Biochemist: The target is the Activator of Hsp90 ATPase homologue 1/2-like C-terminal domain-containing protein from Flavobacterium.

Target sequence: MSHHNLYIDNKLVISRDFKAPKNLVFKAWSEAERFEQWWGPAGFSTSVINFDFRPLGFCHYCIESPDTLKMWGRFIYKEIIPNKKIEFLNCFSDENVGVIRAPFNETWPLEMFNILTLEEDNGITTLTLIIAPYNASDTEIRTFGENHENMELGFKGTFDRLEDYLLKN

Starting binder sequence: SREADLALLAELKRLAKEAKEEFKEAQKKHKEAIENNGDDVDERFKEVNDAFFRVMMHVQEAAEVEKRLA

Modelled complex:
Amino acid sequence: MSHHNLYIDNKLVISRDFKAPKNLVFKAWSEAERFEQWWGPAGFSTSVINFDFRPLGFCHYCIESPDTLKMWGRFIYKEIIPNKKIEFLNCFSDENVGVIRAPFNETWPLEMFNILTLEEDNGITTLTLIIAPYNASDTEIRTFGENHENMELGFKGTFDRLEDYLLKN
Amino acid sequence: SREADLALLAELKRLAKEAKEEFKEAQKKHKEAIENNGDDVDERFKEVNDAFFRVMMHVQEAAEVEKRLA
Repeated sequence: MSHHNLYIDNKLVISRDFKAPKNLVFKAWSEAERFEQWWGPAGFSTSVINFDFRPLGFCHYCIESPDTLKMWGRFIYKEIIPNKKIEFLNCFSDENVGVIRAPFNETWPLEMFNILTLEEDNGITTLTLIIAPYNASDTEIRTFGENHENMELGFKGTFDRLEDYLLKN
Repeated sequence: SREADLALLAELKRLAKEAKEEFKEAQKKHKEAIENNGDDVDERFKEVNDAFFRVMMHVQEAAEVEKRLA
């Protein structure tokens, strides 16, 4: 199997329907005060420290457990098509927006490329998120592939939060 | 029952706090093993991974119980 095919075999695709128009779902991703209400693992609180929603802009956020365990993350936006698509790189970061390795797995890919798309039909928006390792070693790609189930569970929790947010707003 | 959920919530919060401390300690031991070129680096890292998952599990479980009580 070629190195190129390994990437294709290991990408993660998550799709979820929301009973909301796609412009409202897009605002939940594109406005800091909305994004921080729902982004993050179930049970964590999220604070947005920087939010520059444009190509080559970045989002810097902190997620915090009730027992004050803090982790920072970063998006760097690549392409934005209003109400339709957001492409971004995501990584763990330090307080100073520096890139760091995941605190739980030293062979976790350093950066993930994300493609988020929105399609609306009959008042229901389907959000599709494609995640793949970015400039990753073979070991990092295998680690990512071995953890698809854990990532799916994590995003289920995060998208449950987005669903709850959209129902209230 | 509500009393059962309140007791479960308290226990889950206790377990999450314990797991967080274990995670911090495991991270410290793993860093030391790397710095000292120890023969247990992989073993220490497995402890970091395991403790992290316990934090995530207990925090998520506590959030689910809190939602039932709300």

Structural biologist: Every structure and every effect on binding here is a computer prediction, not a measurement.

Biochemist: The first trial is V48L, in the binder's second helix, where valine only grazes the target's P103 and F104. What does leucine do?

Structural biologist: Predicted affinity is essentially unchanged, so valine stays. Leucine rests against the target's F104, but the binder's F45 loses its contact with that ring. The gain and loss may cancel.

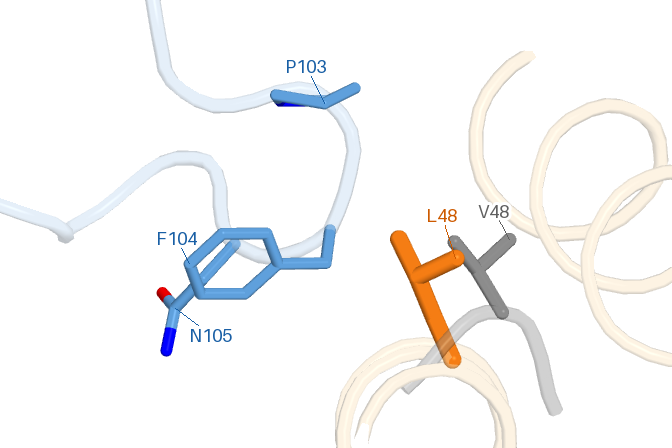
V48L, with the old side chain in gray, the new one in orange, and target residues P103, F104 and N105 in blue. The close-ups each come from a single predicted structure, whose polar contacts are dashed; the text counts only contacts that most of the models share.

Biochemist: On the same helix, the binder's V59 sits against the target's G43, F44 and P66. How does V59Y fare?

Structural biologist: Predicted affinity decreases. The complex is too uncertain to read new contacts from, but a tyrosine ring may be too bulky to settle against these target loops.

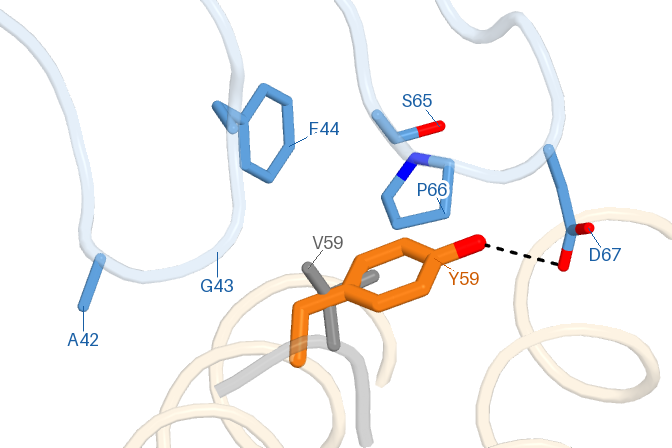
V59Y beside target residues including G43, F44 and P66.

Biochemist: The binder's Q60, next door, touches the target's A42. What about Q60N?

Structural biologist: There is a large decrease in predicted affinity, and no reliable placement of the binder. Asparagine keeps the amide but is one carbon shorter, which suggests that reach matters here.

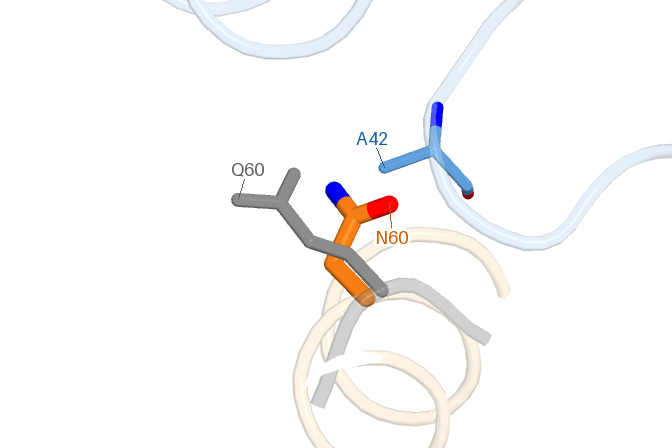
Q60N laid onto the earlier design's pose, with target residue A42.

Biochemist: In the binder's first helix, A16 just brushes the target's D67. What happens with A16K?

Structural biologist: Predicted affinity decreases, so alanine remains. Lysine could in principle pair with aspartate, but the modelled arrangement is too doubtful to show such a pair or explain the loss.

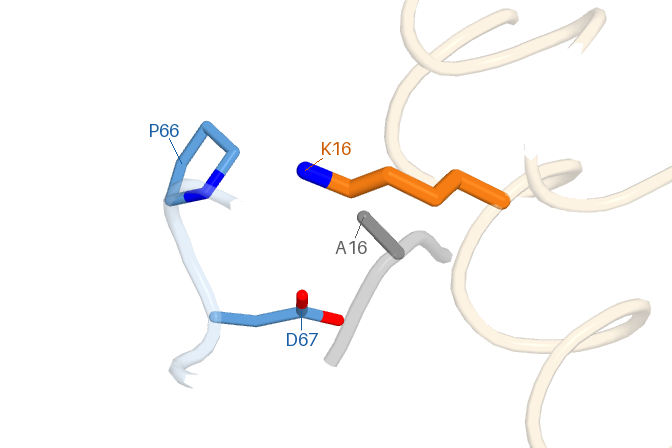
A16K with target residues P66 and D67.

Biochemist: Back at the binder valine that meets the target's G43, F44 and P66, what does V59L give?

Structural biologist: A steep decrease in predicted affinity, without a dependable structure. Leucine branches farther from the backbone than valine and may fit the site poorly. It fares worse than the larger tyrosine, so shape probably matters along with size.

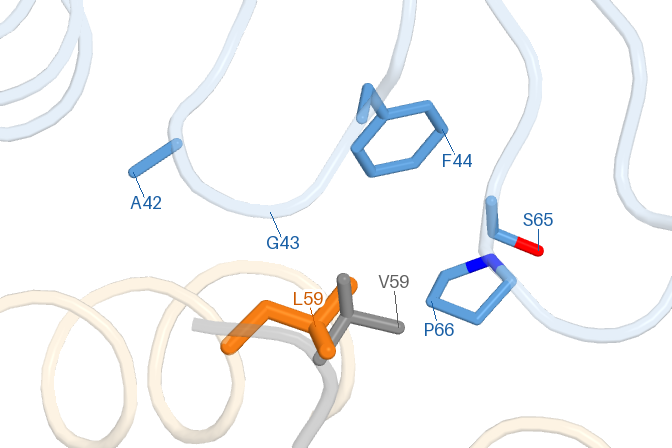
V59L among target residues including G43, F44 and P66.

Biochemist: N49, in the binder's second helix, makes only glancing contact with the target's F104. How about N49W?

Structural biologist: Predicted affinity decreases sharply. No trustworthy binding geometry emerges, so I can only infer that the large indole is hard to accommodate, or that the small polar amide is missed.

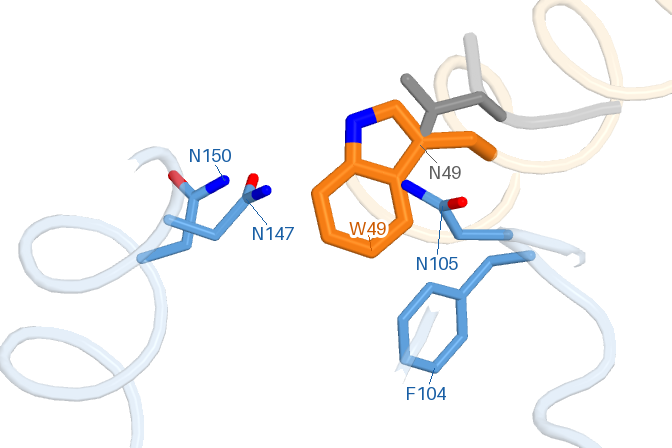
N49W with target residues F104, N105, N147 and N150.

Biochemist: Q60Y replaces the binder glutamine lying against the target's A42. What is the result?

Structural biologist: Predicted affinity decreases greatly, and the binder's position is uncertain. With both a shorter amide and an aromatic ring doing badly, the site seems to prefer glutamine's combination of length, flexibility and polarity.

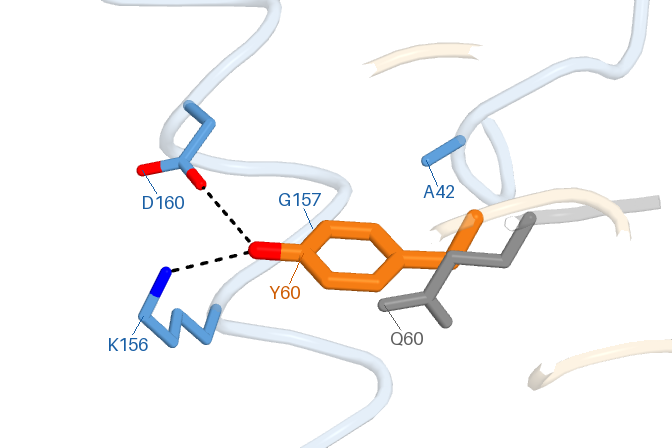
Q60Y with target residues A42, K156, G157 and D160.

Biochemist: And N49Y, at the binder asparagine on the edge of the target's F104?

Structural biologist: This substitution decreases predicted affinity, though less than tryptophan does. Its contacts cannot be assigned with confidence. A nearby target phenylalanine is apparently not enough to make an aromatic side chain welcome.

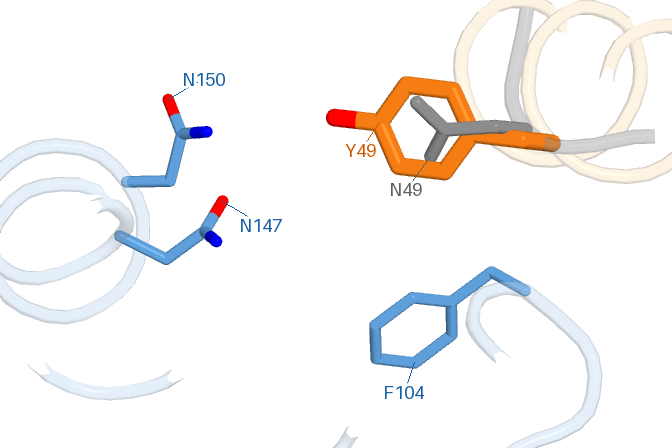
N49Y with target residues F104, N147 and N150.

Biochemist: I34, in the binder's first helix, scarcely reaches the target's E106. What does I34R do?

Structural biologist: Predicted affinity holds about level, so the substitution is not kept. Arginine forms a salt bridge with the target's E106, but the cost of taking those charges partly out of water may offset the attraction.

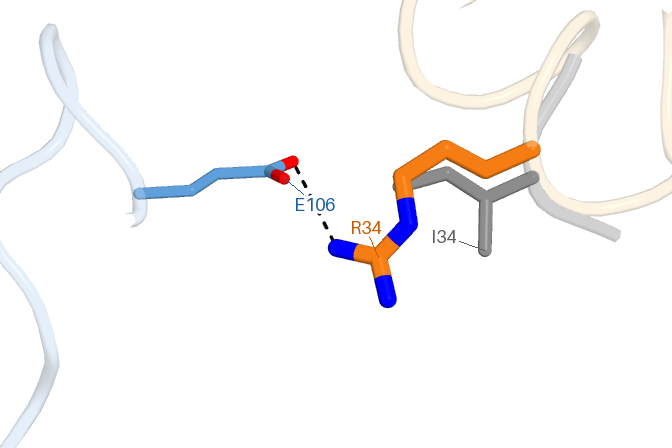
I34R with target residue E106.

Biochemist: The next trial is N49I, again replacing the binder asparagine that skims the target's F104. How does it compare?

Structural biologist: Predicted affinity decreases a great deal, with no well-defined complex. Tryptophan, tyrosine and isoleucine all lose ground, which points to a need for a small polar side chain. The starting sequence is still the best design so far.

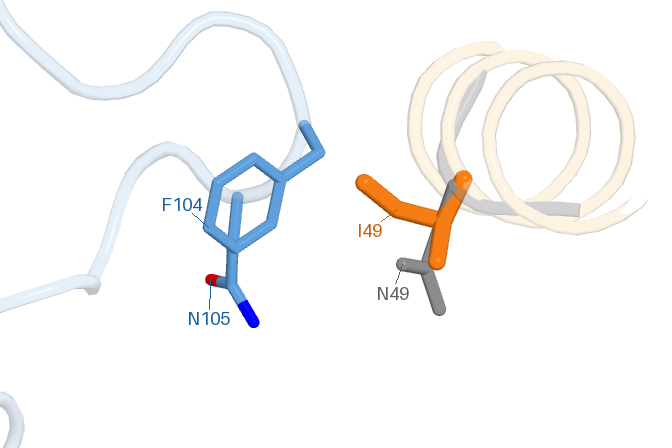
N49I laid onto the earlier design's pose, with target residues F104 and N105.

Biochemist: F52, in the binder's second helix, nestles against the target's M71 and F104. What comes of F52Y?

Structural biologist: Little changes in predicted affinity, and phenylalanine stays. Tyrosine keeps the same partners. The binder's F53 gains contact with the target's F104, while the binder's K17 loses a backbone hydrogen bond to the target's D67. The ring probably does the work, and the hydroxyl is merely tolerated.

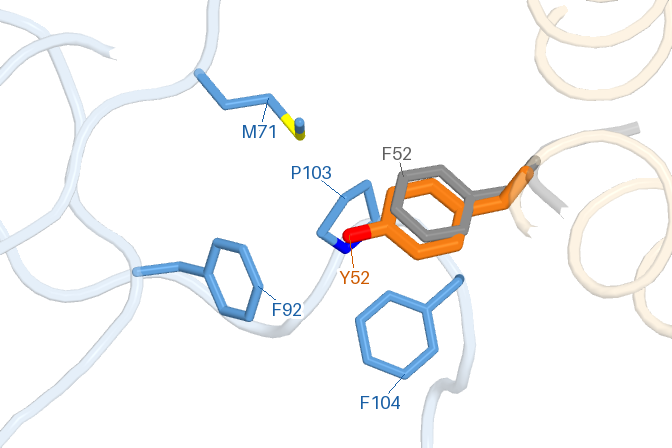
F52Y with target residues M71, F92, P103 and F104.

Biochemist: Earlier in that helix, the binder's F45 lies across the target's loop residues F104, N105 and E106. What about F45N?

Structural biologist: Predicted affinity increases, making this the best design so far. Asparagine still touches the target's N105 and E106, and now hydrogen-bonds to N105 and to the backbone of E106. This polar stretch of loop probably suits an amide better than a ring that cannot make such bonds.

Shifts elsewhere may contribute. The binder's F23 and V48 settle against the target's F104, and the binder's Q27 hydrogen-bonds to the target's P103 backbone, although the binder's K17 lets go of the target's D67.

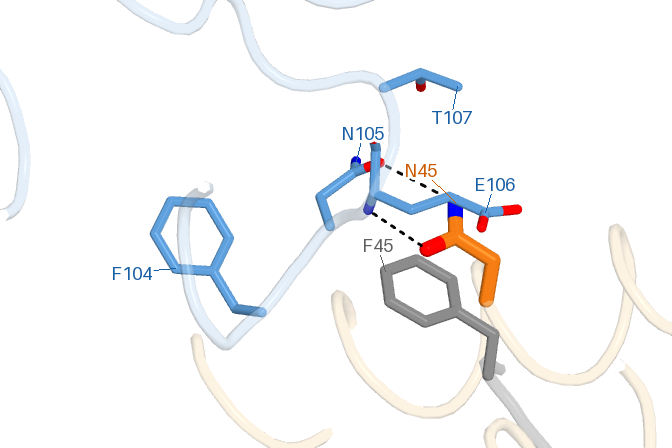
F45N with target residues F104, N105, E106 and T107.

Biochemist: With F45N carried forward, the next trial is V59T, where valine meets the target's G43, F44 and P66. What happens?

Structural biologist: The result is an increase in predicted affinity, and V59T joins the best design so far. Threonine keeps those contacts, and the binder's N49 gains a hydrogen bond to the target's N105. Unlike leucine or tyrosine, threonine shares valine's compact shape, branched at the beta carbon, which likely preserves the fit. The local contacts do not explain why its hydroxyl helps.

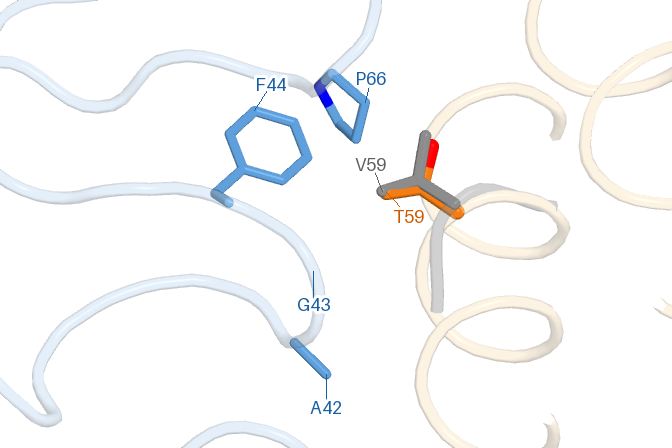
V59T with target residues A42, G43, F44 and P66.

Biochemist: On that design, I34K replaces the isoleucine that hardly touches the target's E106. How does it fare?

Structural biologist: Predicted affinity increases, so I34K is kept alongside F45N and V59T. Lysine makes a salt bridge with the target's E106, a plausible source of the gain. Yet arginine makes that bridge too, without benefit. Its trial lacks the other two substitutions, so the difference could lie in either the side chain or its surroundings.

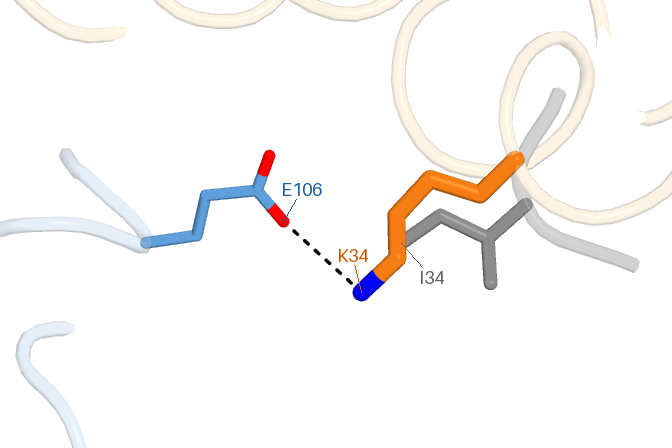
I34K with target residue E106.

Biochemist: Then K34H exchanges that lysine, paired with the target's E106, for histidine. What follows?

Structural biologist: Predicted affinity stays about the same, and lysine remains. Histidine touches and hydrogen-bonds to the target's E106, and the binder's H30 gains a hydrogen bond to it as well. These may make up for the lost salt bridge.

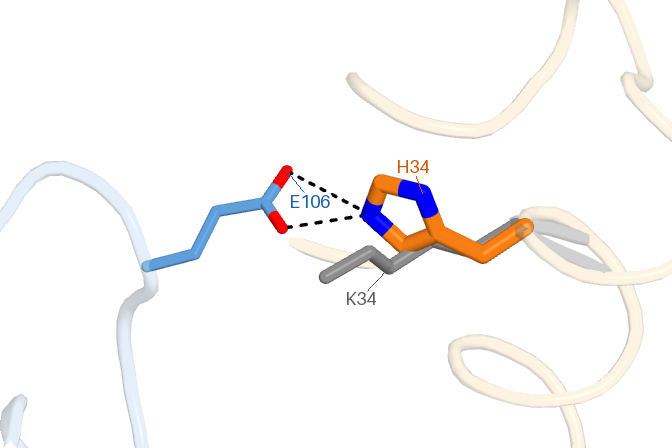
K34H with target residue E106.

Biochemist: What about A16E, at the binder alanine in faint contact with the target's D67?

Structural biologist: Predicted affinity decreases, and the substitution is dropped. Glutamate finds no stable partner. The binder's K20 trades its packing and its hydrogen bond to the backbone of the target's D67 for a salt bridge with that residue. The binder's Q27 loses its bond to the target's P103, while the binder's M57 gains contact with the target's L153. Repulsion from the aspartate is possible, but lysine also does worse here, so a preference for small alanine better fits both trials.

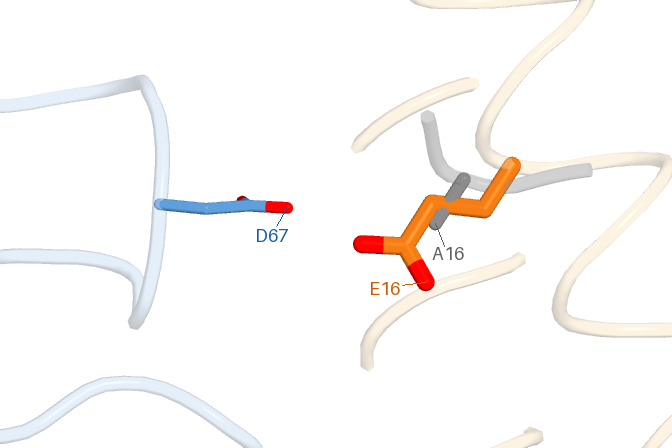
A16E with target residue D67.

Biochemist: Near the end of the second helix, the binder's K67 leans on the target's D164 and forms a salt bridge with it. What does K67H do?

Structural biologist: It leaves predicted affinity roughly unchanged, so lysine stays. Histidine makes only slight contact with the target's D164, but a salt bridge appears between the binder's E64 and the target's K156, perhaps compensating.

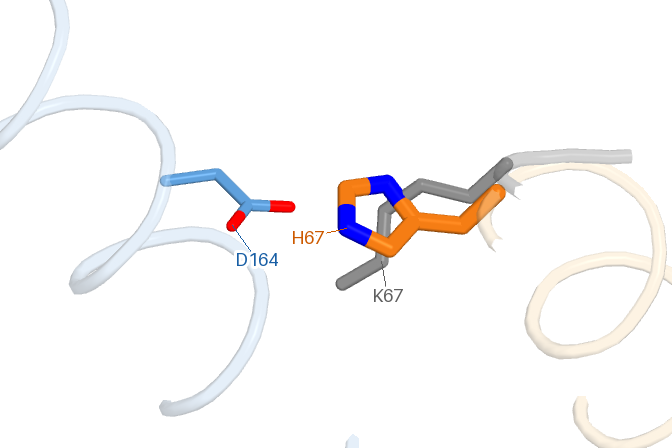
K67H with target residue D164.

Biochemist: Which design is best overall?

Structural biologist: The one carrying I34K, F45N and V59T, which shows a large increase in predicted affinity over the start.

Its sequence is: SREADLALLAELKRLAKEAKEEFKEAQKKHKEAKENNGDDVDERNKEVNDAFFRVMMHTQEAAEVEKRLA

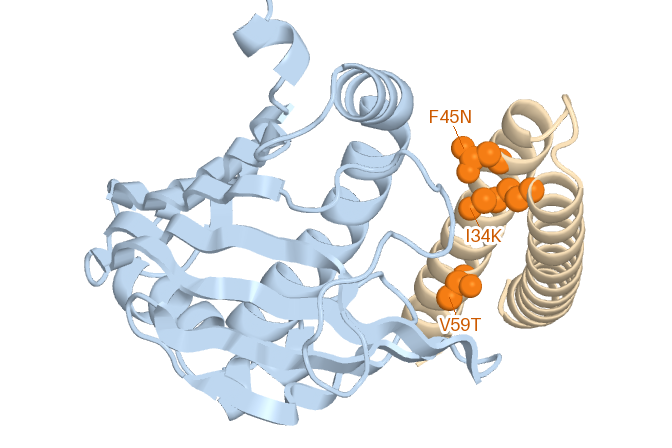
The whole final complex, with the target in pale blue, the binder in pale orange, and side chains that differ from the start as orange spheres.

Biochemist: So what does this target want from a binder?

Structural biologist: The predictions favor a hydrophobic center bordered by well-matched polar groups. In the confidently modelled final complex, the binder's F23, V48, F52 and F53 gather around the target's F104, and the binder's M56 lies against the target's P41 and F44. Leucine at binder position 48 and tyrosine at 52 are tolerated without gain. The binder's K20 and Q27 hydrogen-bond to the target's backbone at D67 and P103, though no trial tests them directly.

Beside that center, the predictions favor asparagine at binder positions 45 and 49. Both hydrogen-bond to the target's N105, and the binder's N49 also bonds to the target's N147. Binder position 34 does well with lysine or histidine facing the target's E106. Position 59 suits a compact, beta-branched residue, preferably threonine. Position 60 suits glutamine, which in the final model reaches the backbone of the target's L153. Position 67 accepts either lysine or histidine.

The binder changes to avoid, on these predictions, are aromatic or hydrophobic residues at 49, larger side chains at 59, a shorter amide or a ring at 60, and long charged residues of either sign at 16.